User: The target is ribosomal RNA large subunit methyltransferase H from a Rhodobiaceae bacterium: MVIKIIYIGNTKNNLNGIYQDYTSRIKNIKKTIGLKDIIFKEIKNSNKKNIREIKEEESIKLLNQRTNESLNILLDRKGKKIDSIKFSNLFYEQSLINKNINFFIGGSNGLKEEYHKDFDKIISFGDLTWPHKMFKIMLLEQIYRSITIINKHPYHK

The starting design is a 66-residue minibinder: MSAEEFRELVRRYVEDPEIRQILLWLYSRDPDDPEALKHLLRILAENYPGEEGEKLRRMLRVLESQ

Computed backbone of the complex, before any changes:
């Protein structure tokens, strides 16, 4: 399994050491789901001035990164709320069918809602708006936790 | 630990308001299993310099002592 995290934004911040530490820790515990790699892909924000045009351009940029051999998941406040156990089952189920996972994170204005249907799933981590630098930490921790839940409570025990 | 007790730890030991919100969010997702909170605190304490990192290490020690 390869996990790709595709996001609209700029990563110039003091948190890159944290992202690398998480990636290293996740790779060290990956044995139950056959995880091969975690890949970050940054897509630049739209240069448009109108919010409608920003949302349109950023939506299309993310949609162009979908792949047929992956589960394509949009992370958005308007998505379904999901607890840690249900989130972990997502990785377990994809590992059983040897599929990859692509996570998509929109810009600060979000995506045009009409494009939500073009993702396989839309998931929410809650109603709060998060800075992208912090949302990446939340996602990485949930990935790590999902693997630890699977390792602790495997269905084959 | 109760939600009120956890909010008090966060208020006492965490200065960055964005970090406070992540910790409160992690607690709310899995209040009966603090392993995600401890894991994040370890990573933050290793990556934050000076007094802020030391406060995060103190909070981690409090959670580990339960």

How does it sit?

Reply: Binder helix 2 lays I22 and W25 on a hydrophobic target patch around W130, M134 and M138. Helix 3 covers target I18, D21, Y22 and R25, and the loop between them meets target R145. All structures and binding effects here come from computation, not experiment.

User: What does R29M/A36T do?

Reply: Predicted affinity decreases sharply. In helix 2, R29 hydrogen-bonds to target Q142 and the I82 backbone, which methionine's side chain cannot do, while A36 in helix 3 touches target E141. The candidate has no reliable pose, so its contacts are unknown.

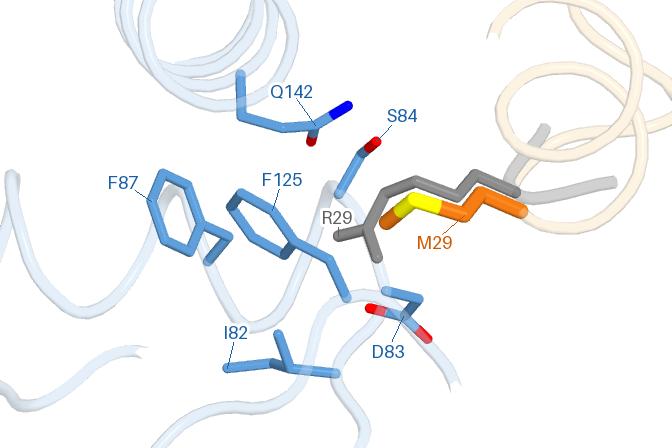
R29M near target I82, D83 and Q142, with the old side chain gray, the new one orange and target residues blue. Each close-up shows one of several predicted models, with close polar atoms joined by dashes; some don't hold up in repeat predictions, and the text doesn't count them.

User: And I43L/N47G in helix 3?

Reply: The modelled interface deteriorates. Leucine keeps I43's contacts with target I18 and D21 but loses Y22 and R25, and glycine gives up N47's packing on target I18. The binder shifts, breaking the hydrogen bonds from W25 and R29 to the target backbone.

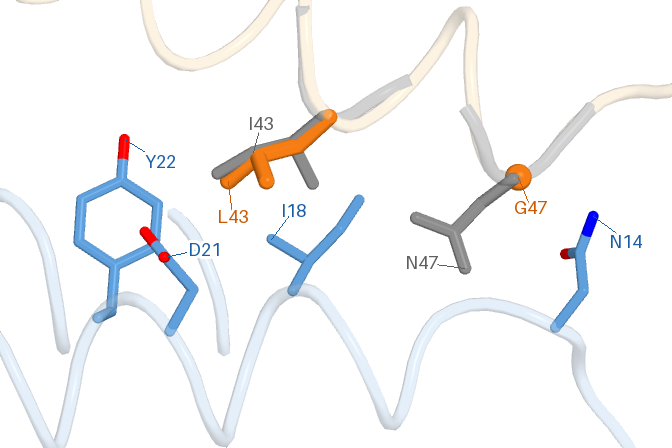
I43L/N47G near target I18, D21 and Y22, with the old binder overlaid on the new pose.

User: What about H39D?

Reply: It is expected to hurt. From helix 3, H39 touches target Y22, R25 and Y144 and hydrogen-bonds to E141. Aspartate keeps only Y144, and its charge may be unwelcome near target E141 in this setting.

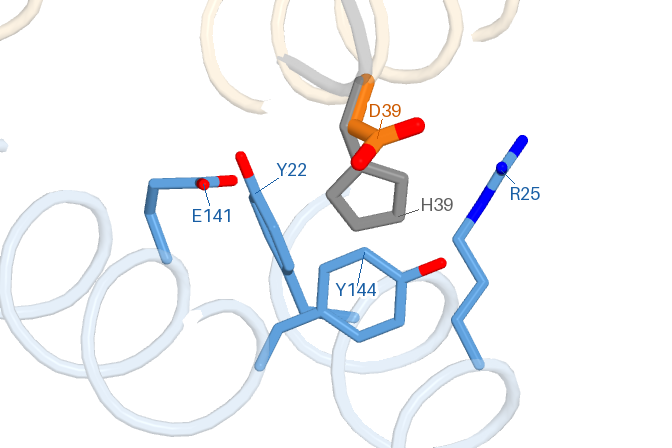
H39D beside target Y22, R25, E141 and Y144.

User: How does N47I fare?

Reply: It is predicted to bind much more weakly. Both side chains touch target I18, so the contacts don't explain the drop.

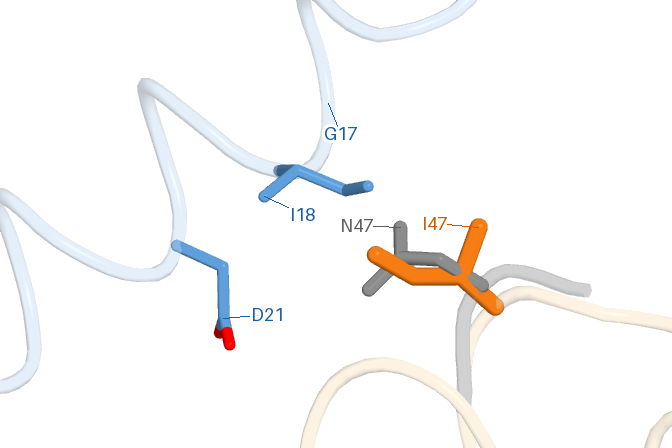
N47I near target G17, I18 and D21.

User: What happens with L26I/L40Q?

Reply: Predicted affinity decreases. In helix 2, isoleucine loses L26's contact with target E141. In helix 3, glutamine trades L40's packing on target Y22 for a hydrogen bond to E141. Lost hydrophobic contact may be the cost, though the replacements aren't separated.

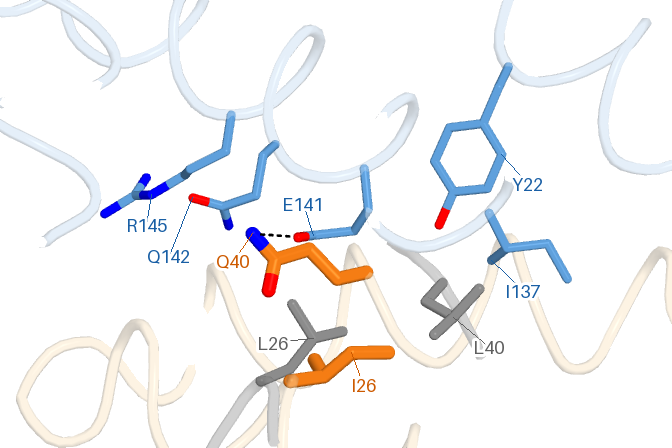
L26I/L40Q near target Y22 and E141.

User: And Q21I/R29K?

Reply: The modelled interface deteriorates badly. Binder position 21, in helix 2, touches target W130 either way. Lysine keeps R29's charge but only grazes target I82, S84 and Q142, suggesting that charge cannot substitute for the lost hydrogen bonds.

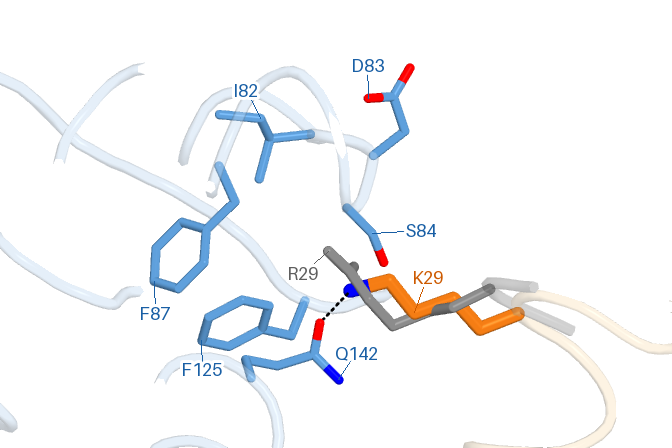
R29K near target I82, S84 and Q142.

User: What does E18K do in helix 2?

Reply: This candidate is predicted to bind more weakly. Binder E18 forms a salt bridge with target K133 and touches P131 and M134. Lysine retains only M134, and losing the charge pair probably matters.

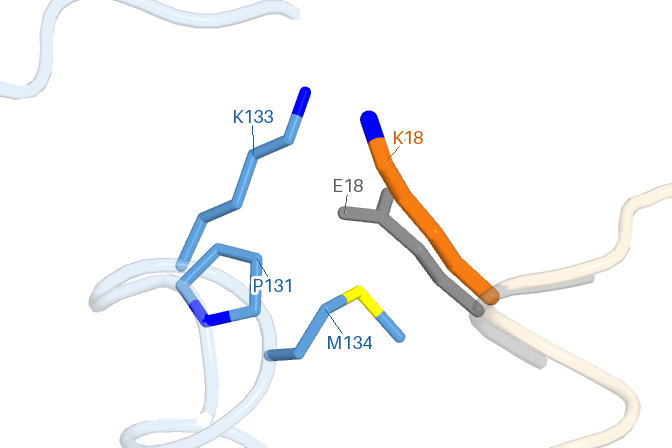
E18K beside target P131, K133 and M134.

User: How about D33G/A36N?

Reply: The pair is expected to hurt. Glycine removes the loop's salt bridge from D33 to target R145. Asparagine leaves target E141 and hydrogen-bonds to R145, apparently without compensating.

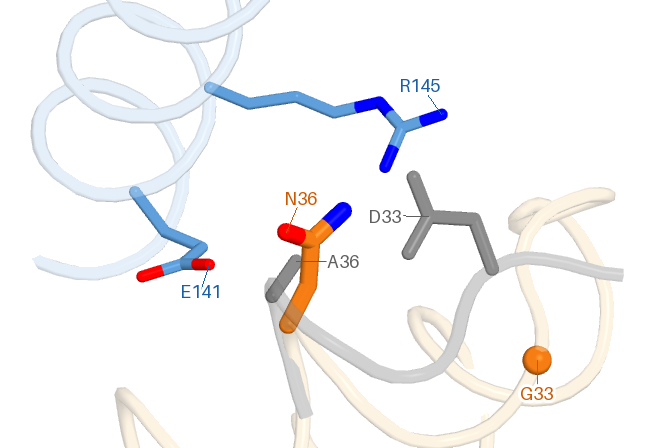
D33G/A36N near target E141 and R145.

User: And E46K in helix 3?

Reply: Predicted affinity increases, making this the template, the design that further replacements build on. E46 pairs with target R25 but lies near the like-charged D21. Lysine forms a salt bridge with D21 instead, so relieving that repulsion seems worth losing the old pair.

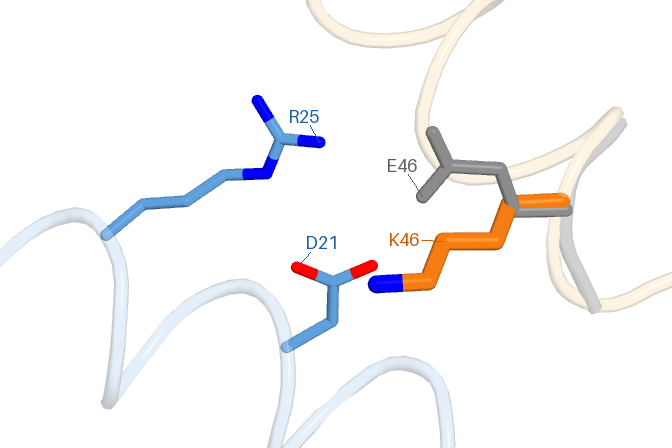
E46K beside target D21 and R25.

User: What about R29Y/Y48M?

Reply: Predicted affinity is essentially unchanged, so the template stays. Tyrosine preserves the hydrogen bond to the target I82 backbone and the packing on D83, F125 and Q142, which may explain the tolerance, though the bonds to S84 and Q142 go. Methionine loses loop residue Y48's contact with target I18.

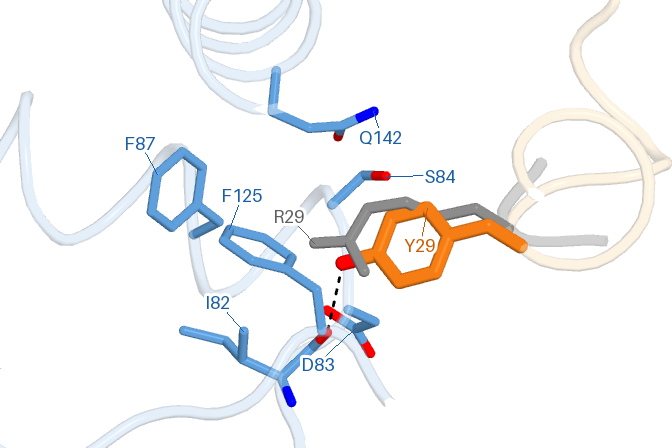
R29Y near target I82, D83, F125 and Q142.

User: How does N47H fare?

Reply: It is predicted to bind more tightly and becomes the template. Here N47 already touches target I18 and hydrogen-bonds to D21. Histidine keeps both and adds packing on G17 and D21, so its ring appears to cover more surface while remaining polar.

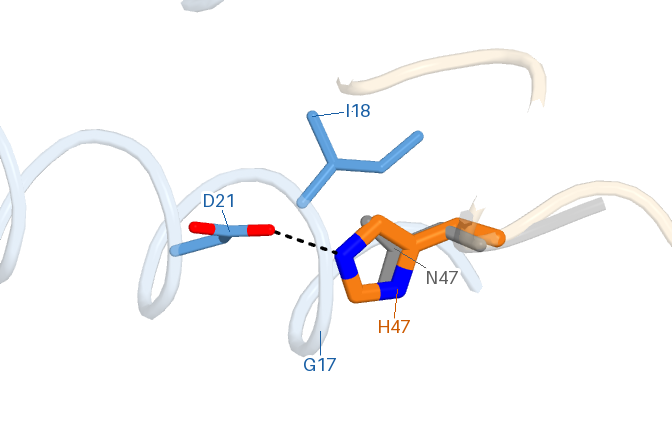
N47H against target G17, I18 and D21.

User: And A36I?

Reply: Predicted affinity falls steeply. Isoleucine keeps alanine's contact with target E141 and adds R145. A bulky hydrophobic group may sit poorly against those charges; the threonine and asparagine candidates also fit a preference for small size.

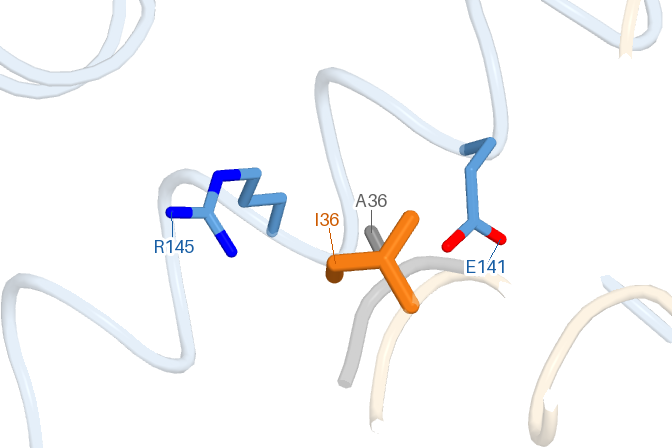
A36I beside target E141 and R145.

User: What does L9I/R29M do?

Reply: It is expected to hurt considerably. Binder position 9, in helix 1, has no lasting target contact either way. Methionine touches only target D83, losing the bonds to I82 and Q142. That is the likelier cause, although an effect of L9I on the fold remains possible.

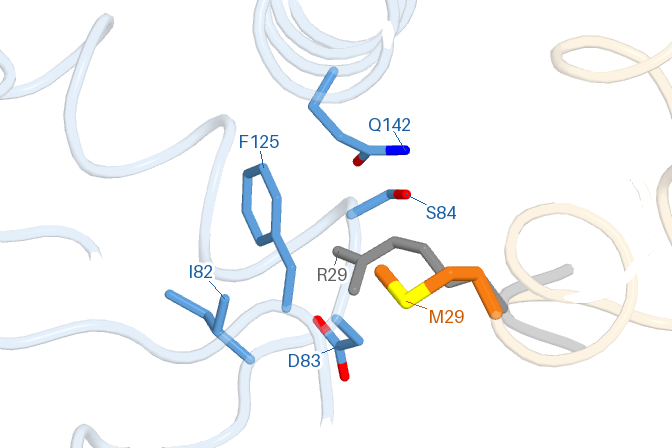
R29M near target I82, D83 and Q142.

User: What about L26I/D30E?

Reply: The modelled interface deteriorates markedly. Isoleucine still touches target E141, and in the loop, glutamate keeps D30's hydrogen bond to target S84 and salt bridge with R145. These contacts leave the loss unexplained.

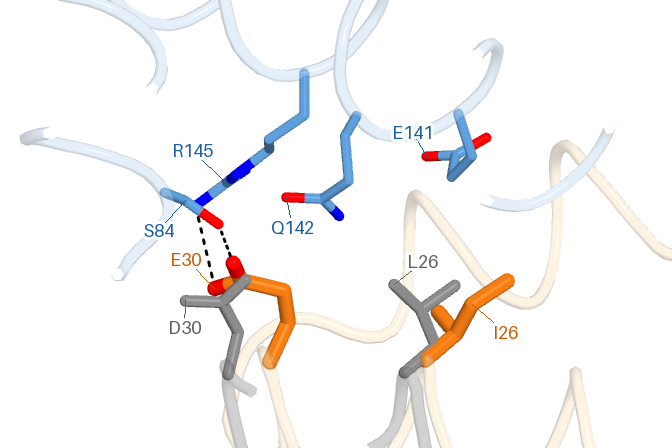
L26I/D30E near target S84, E141 and R145.

User: And D33E?

Reply: Predicted affinity decreases. The longer acid keeps the salt bridge with target R145 and adds packing there, while binder A36 loses target E141. The loop may favor aspartate's shorter reach.

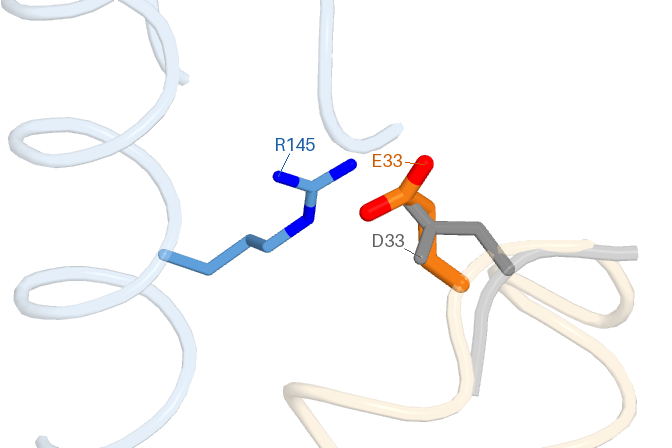
D33E beside target R145.

User: How does L26R/H39D fare?

Reply: The modelled interface improves, and this becomes the template. Arginine keeps leucine's packing on target E141 and adds a salt bridge, despite lying near target R145. Aspartate gives up H39's bond to E141 and only brushes target Y144, and binder D30 loses its salt bridge with R145. Since H39D alone is unfavorable on the starting design, R26 plausibly drives the gain, but it is never tested alone.

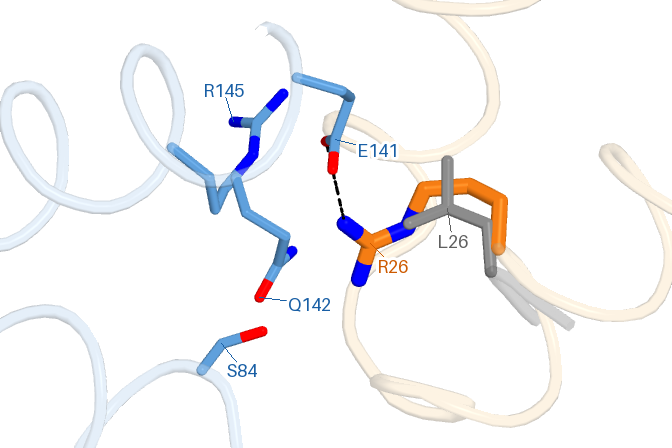
L26R near target E141 and R145.

User: What happens with E18I?

Reply: The candidate is predicted to bind far more weakly. Isoleucine still touches target M134 but loses the K133 salt bridge, and binder Q21 and I22 lose target W130. As with lysine, removing the acid appears costly.

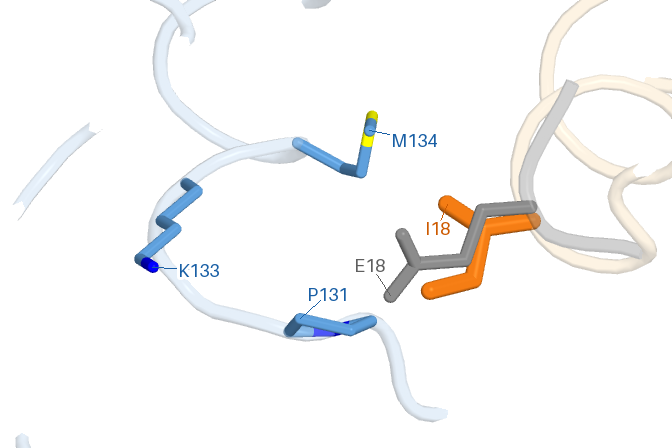
E18I beside target P131, K133 and M134.

User: Which design is best overall?

Reply: The one carrying L26R/H39D/E46K/N47H, which has a confidently modelled interface and is predicted to bind much more tightly than the start: MSAEEFRELVRRYVEDPEIRQILLWRYSRDPDDPEALKDLLRILAKHYPGEEGEKLRRMLRVLESQ

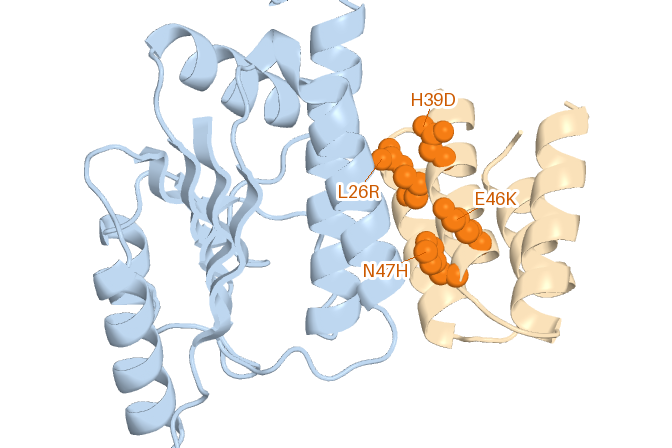
The final complex, with the target pale blue, the binder pale orange and the changed side chains as orange spheres.

User: What does this target want from a binder?

Reply: The predictions favor a hydrophobic center with well-matched polar residues around it. Binder I22 and W25, never varied, cover the target patch around W130 and M138, while L40 and I43 rest on target Y22.

Around them, the favored binder residues are an acid at 18 for target K133, arginine at 26 (alongside D39) for target E141, and lysine at 46 and histidine at 47 for target D21. Position 29 appears to need a hydrogen bond to the target I82 backbone, from arginine or perhaps tyrosine.

The predictions argue against methionine or lysine at 29, bulk at 36, isoleucine at 47 and D39 on its own. Even conservative replacements deserve caution: every candidate with isoleucine at 26, or glutamate at 30 or 33, is predicted to bind more weakly.